# Designing a nanobody against a CheW-like domain-containing protein from Chloroflexota bacterium

Target: MRVIFEDVVVPDVGSLDLSVPATPEIRISAVRARQLVGIYMGNYVGLFLHGQTLDELVVREDRVYWRVPVILSRGRQGRIGIVGAVDVDADTGELMLDDLLIAEIKENARNLTTRQALEPVG

Starting nanobody, numbered sequentially like the target: EVQLVESGGGLVQPGGSLRLSCTASGMLFSRYDIGWYRQAPGNQRELAATISSGGTTKYADSVKGRFTISRDKNTVYLQMNSLKPEDTAVYYCHLLYKGYVSPDKEYWGQGTQVTVSS

None of these binders was made or tested, so every structure and outcome is a computed prediction.

## 1. T56V and Y97M

The binder's T56 (CDR2) hydrogen-bonds to target D7, while its Y97 (CDR3) packs against target L100 and E104 and hydrogen-bonds to E104. Do T56V and Y97M improve predicted binding?

Result: Yes, and this variant becomes the working design. Both new side chains keep their packing partners without the hydrogen bonds. Elsewhere, binder R31 and Y32 gain contacts with target M96, L100 and L101, while binder Y100 and S102 lose some contacts. A closer hydrophobic fit may outweigh the losses.

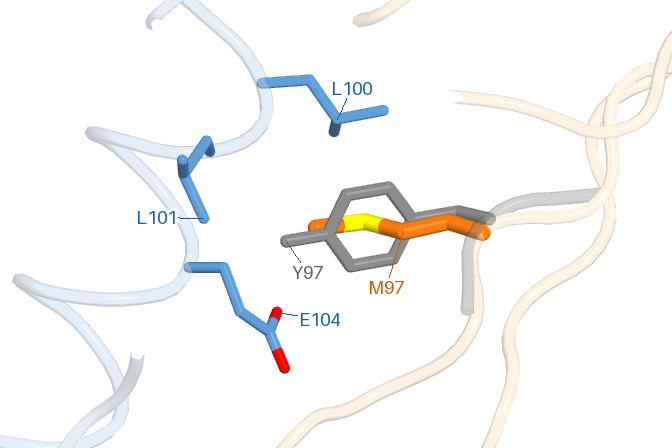
Y97M beside target L100, L101 and E104, with the old side chain gray, the new one orange and the target blue. These views use one predicted model apiece and draw its polar contacts as dashes; the discussion ignores those that don't recur across predictions.

## 2. L28I and S53N

Binder L28 (CDR1) lies against target M96 and D98, and binder S53 (CDR2) hydrogen-bonds to target D7. Do L28I and S53N raise, lower or preserve predicted binding?

Result: They lower it. I28 retains only a backbone hydrogen bond to target D98, and N53 trades D7 for packing on target R60. Either loss could be responsible.

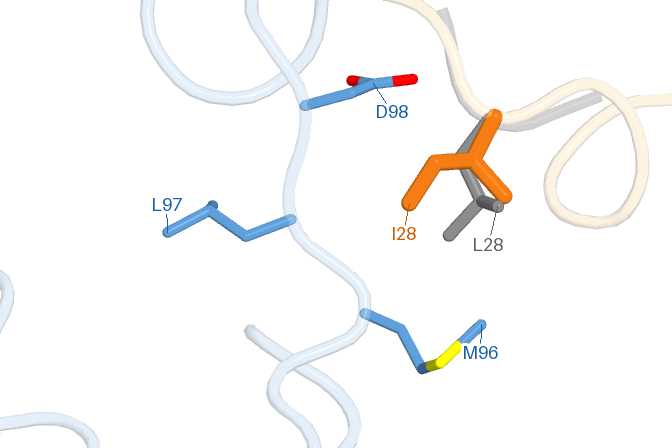
L28I beside target M96, L97 and D98.

## 3. Y32K and G54F

Binder Y32 (CDR1) hydrogen-bonds to target D98 and rests on D98 and L100. The backbone of binder G54 (CDR2) hydrogen-bonds to target D7. How do Y32K and G54F affect the computed favourability of binding?

Result: It drops sharply, and no reliable complex emerges. Lysine may be a poor substitute for the ring, or phenylalanine may crowd the glycine's site.

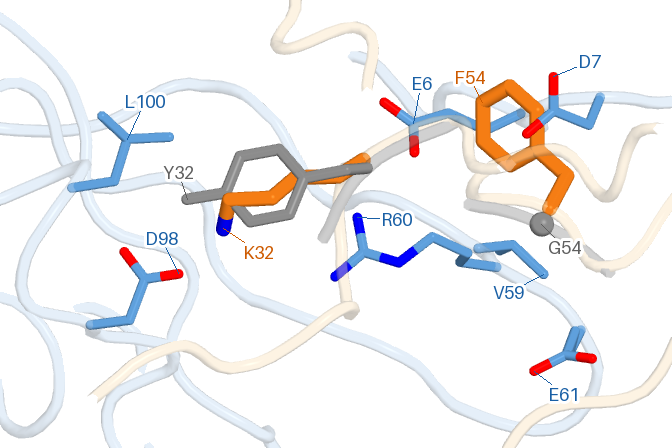
G54F and Y32K laid onto the earlier pose, near target D7, E61, D98 and L100.

## 4. M27K and Y32M

Binder M27 (CDR1) and Y32 both touch target L100. After M27K and Y32M, is the binder expected to bind more or less avidly?

Result: Far less avidly, it seems, with no trustworthy binding pose. Charge beside the target's leucine, or loss of the tyrosine's ring and hydroxyl, could explain this.

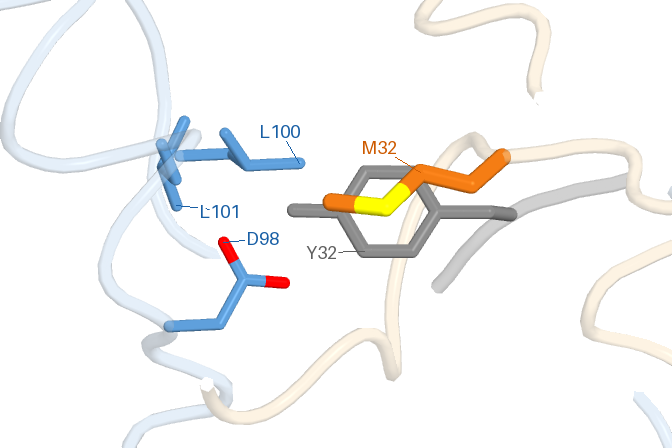
Y32M beside target D98, L100 and L101.

## 5. S30I and S53K

Binder S30 (CDR1) only grazes target R60 and M96, and binder S53 hydrogen-bonds to target D7. Is the S30I, S53K variant predicted to be a stronger binder?

Result: Yes, stronger, and it becomes the working design. I30 packs against target M96. K53 forms a salt bridge with target E6 and lies along R60. These gains apparently outweigh the lysine's closeness to the positive target residues R60 and R67.

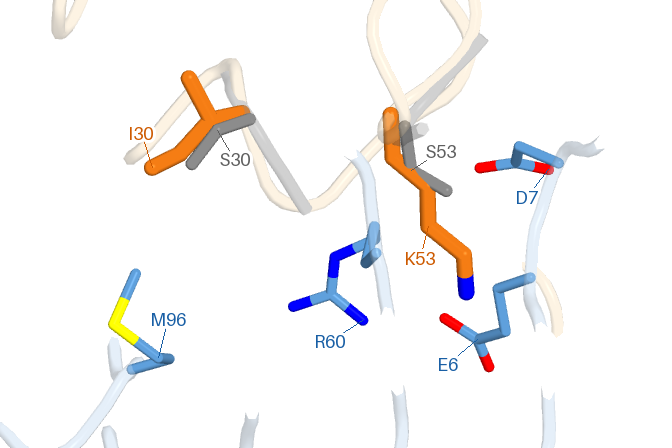
S53K and S30I near target E6, D7, R60 and M96.

## 6. K53G and G54D

Binder K53 pairs with target E6, and binder G54 holds target D7 through its backbone. Do K53G and G54D improve modelled binding?

Result: No, they make it much worse, and the binder cannot be placed with confidence. Removing the salt bridge while adding an acid near target E6 and D7 plausibly turns attraction into repulsion.

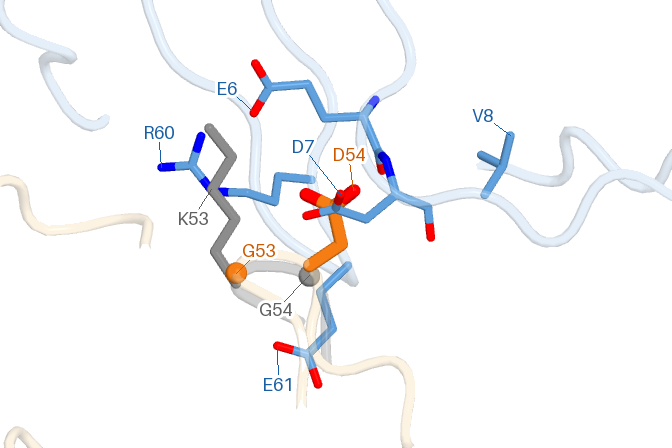
K53G and G54D laid onto the earlier pose, near target E6, D7 and R60.

## 7. G26A and S102D

Binder G26 (CDR1) shares a backbone hydrogen bond with target D99, and binder S102 (CDR3) hydrogen-bonds to target E104. Do G26A and S102D raise, lower or preserve expected binding?

Result: They lower it. A26 keeps the backbone bond and adds packing on target D99. D102 hydrogen-bonds to target N108 but puts a negative charge beside E104, which is the likelier cost.

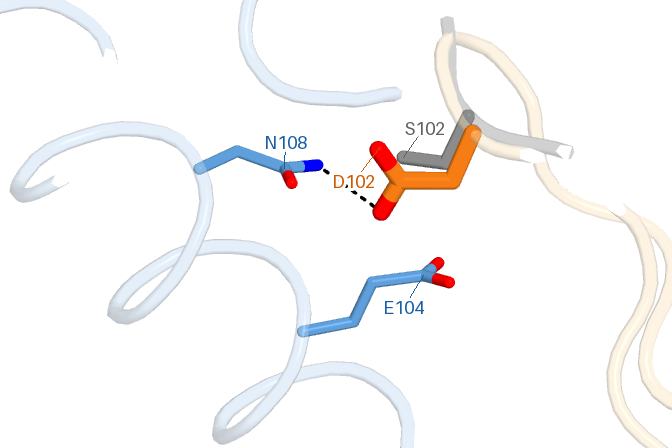
S102D beside target E104 and N108.

## 8. R31Q and V101I

Binder R31 (CDR1) forms a salt bridge with target D98, hydrogen-bonds to the M96 backbone and packs on M96 and L101. Binder V101 (CDR3) touches target I82 and V83. How do R31Q and V101I affect the predicted favourability of binding?

Result: It is essentially unaffected, and the working design stays. Q31 still touches target M96 and hydrogen-bonds to D98, while I101 additionally reaches target N108. The changes may each be tolerated, or may cancel.

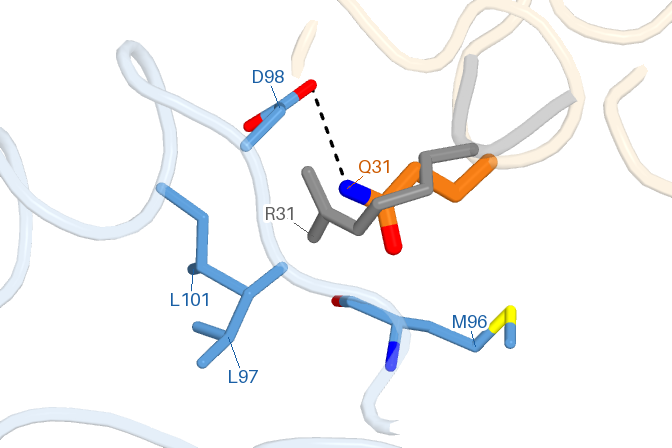
R31Q beside target M96, L97, D98 and L101.

## 9. G26R, L28K and R31M

Binder G26 meets target D99 through its backbone, while binder L28 and R31 both contact target M96 and D98. After G26R, L28K and R31M, is binding predicted to be more or less avid?

Result: More avid, it seems, making this the working design. R26 keeps the backbone bond and adds a salt bridge to target D99. K28 pairs with target E94 and hydrogen-bonds to the backbone of L95 and L97. M31 packs against target M96, L97, D98 and L101, and binder K105 gains a salt bridge to target E107. Together the changes appear to match charges to the loop's acids and a hydrophobic chain to its nonpolar residues.

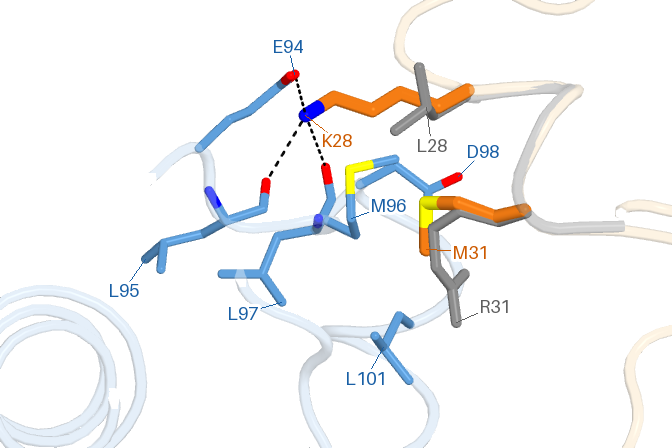
R31M and L28K beside target E94 through D98 and L101.

## 10. Y32L, D33G and G55L

Binder Y32 contacts target D98 and L100, binder D33 (CDR1) sits near the like-charged target D7, and binder G55 (CDR2) brushes target E61. Is the Y32L, D33G, G55L variant a stronger binder in the model?

Result: No, it is far weaker and has no dependable pose. Any relief from removing D33's charge may be overwhelmed by losing the tyrosine or adding bulk at 55.

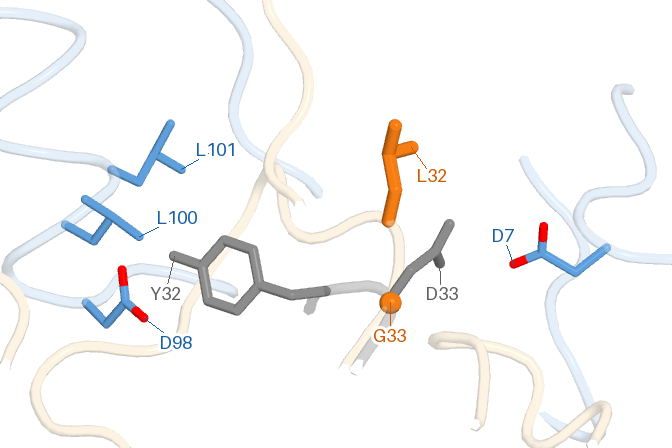
Y32L and D33G laid onto the earlier pose, near target D7, D98 and L100.

## 11. K28I and K53S

Binder K28 and K53 form salt bridges with target E94 and E6, respectively. Do K28I and K53S improve computed binding?

Result: No, they make it much worse. I28 packs on target D98 and L100, and S53 scarcely reaches target D7 and R60. Both salt bridges vanish, as does the backbone bond between binder R26 and target D99, suggesting that the lysines help seat the loops.

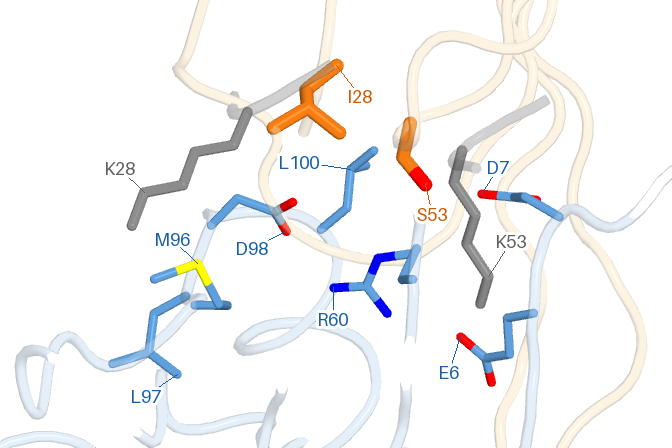
K28I and K53S near target E6, D7, R60, D98 and L100.

## 12. M27Q and M97E

Binder M27 touches target L100, and binder M97 now lies against target L100, L101 and E104. Do M27Q and M97E raise, lower or preserve predicted binding?

Result: They lower it greatly, leaving no credible complex. Polar groups probably suit this leucine patch poorly, and E97 could also repel target E104.

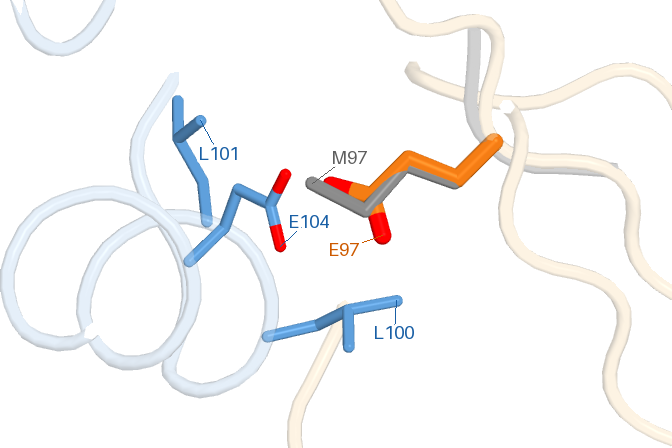
M97E laid onto the earlier pose, beside target L100, L101 and E104.

## 13. K53Q and G54R

Binder K53 and G54 engage target E6 and D7. How do K53Q and G54R affect the modelled favourability of binding?

Result: It falls steeply, and the binder's placement becomes uncertain. Glutamine cannot form the salt bridge, and arginine may not fit at 54 despite the nearby acids.

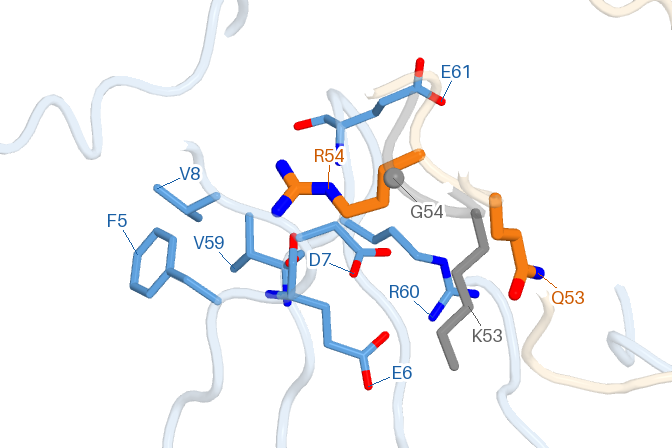
K53Q and G54R laid onto the earlier pose, near target E6, D7, R60 and E61.

## 14. G54S and S102R

Binder G54 hydrogen-bonds to target D7, and binder S102 to target E104. After G54S and S102R, should the binder bind more or less avidly in the prediction?

Result: Far less avidly, it seems, with no convincing pose. Every replacement of G54 so far shares this outcome, hinting that the loop needs glycine's size or backbone freedom. Each came with another change, however, and R102 may itself be too bulky.

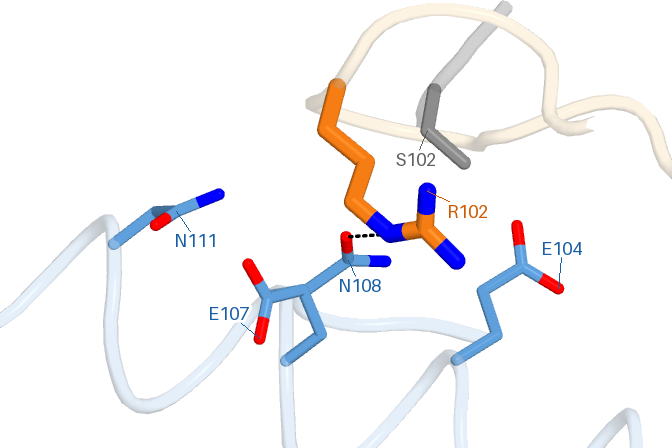
S102R beside target E104, E107, N108 and N111.

## 15. Y32R and V56L

Binder Y32 contacts target D98 and L100, and binder V56 packs against target D7 and V9. Is the Y32R, V56L variant expected to be a stronger binder?

Result: No, it is much weaker. R32 forms a salt bridge with target D98 and still touches L100, but L56 loses target V9. Binder K28 also loses contacts with target L95 and L97, and binder S52 with target D7. The new charge pair apparently cannot offset a looser fit.

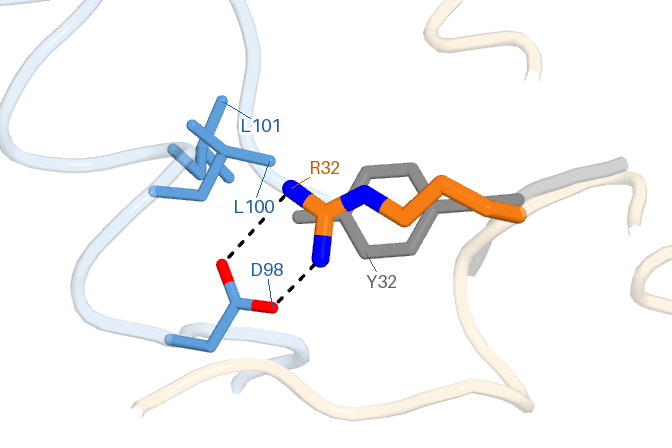
Y32R beside target D98, L100 and L101.

## 16. M31Y, Y32M and S52R

Binder M31 and Y32 cover target M96 through D98, L100 and L101, while binder S52 (CDR2) rests against target D7. Do M31Y, Y32M and S52R improve predicted binding?

Result: No, they make it far worse, and no well-defined complex forms. Crowding at 31 or 52 may contribute, and again the variant lacks Y32.

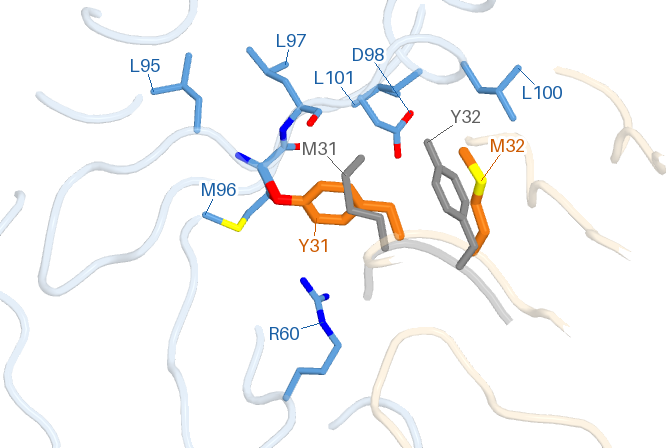
M31Y and Y32M near target M96, L97, D98, L100 and L101.

## What this target wants from a binder

The best design is variant 9, carrying G26R, L28K, S30I, R31M, S53K, T56V and Y97M. It has a confidently modelled interface and is predicted to bind far better than the starting nanobody.

Final sequence: EVQLVESGGGLVQPGGSLRLSCTASRMKFIMYDIGWYRQAPGNQRELAATISKGGVTKYADSVKGRFTISRDKNTVYLQMNSLKPEDTAVYYCHLLMKGYVSPDKEYWGQGTQVTVSS

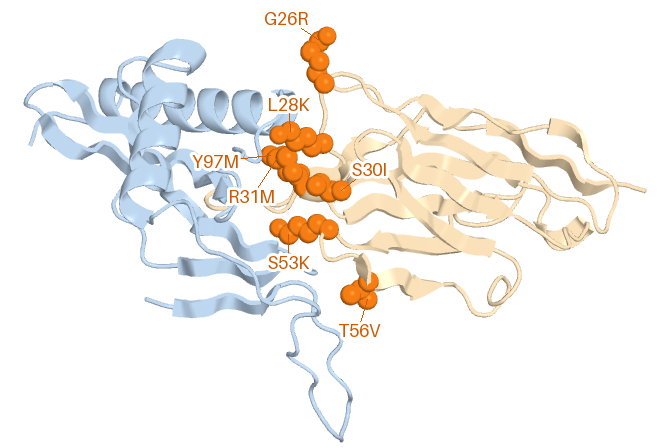
The final complex, with the target pale blue, the binder pale orange and side chains that differ from the start as orange spheres.

Because changes always came in groups, individual roles are inferred. The predictions favor hydrophobic side chains at binder positions 27, 30, 31 and 97, covering target M96, L97, L100 and L101, and valine at 56 against target V9. They also favor positive charges that reach the target's acids: binder R26 to D99, K28 to E94 and K53 to E6. The unchanged binder residues R71 and K105 add pairings with target E61, E104 and E107, while binder Y100 and V101 cover the target strand around I82.

The predictions favor keeping binder Y32, G54 and the small, polar S102, since every variant replacing one of them fares worse. They argue against acids near target E6, D7 or E104, polar replacements for binder M27 and M97, and isoleucine at 28. Positive charge alone is not enough, as variants with arginine at 32, 52, 54 or 102 are all predicted to bind far more weakly.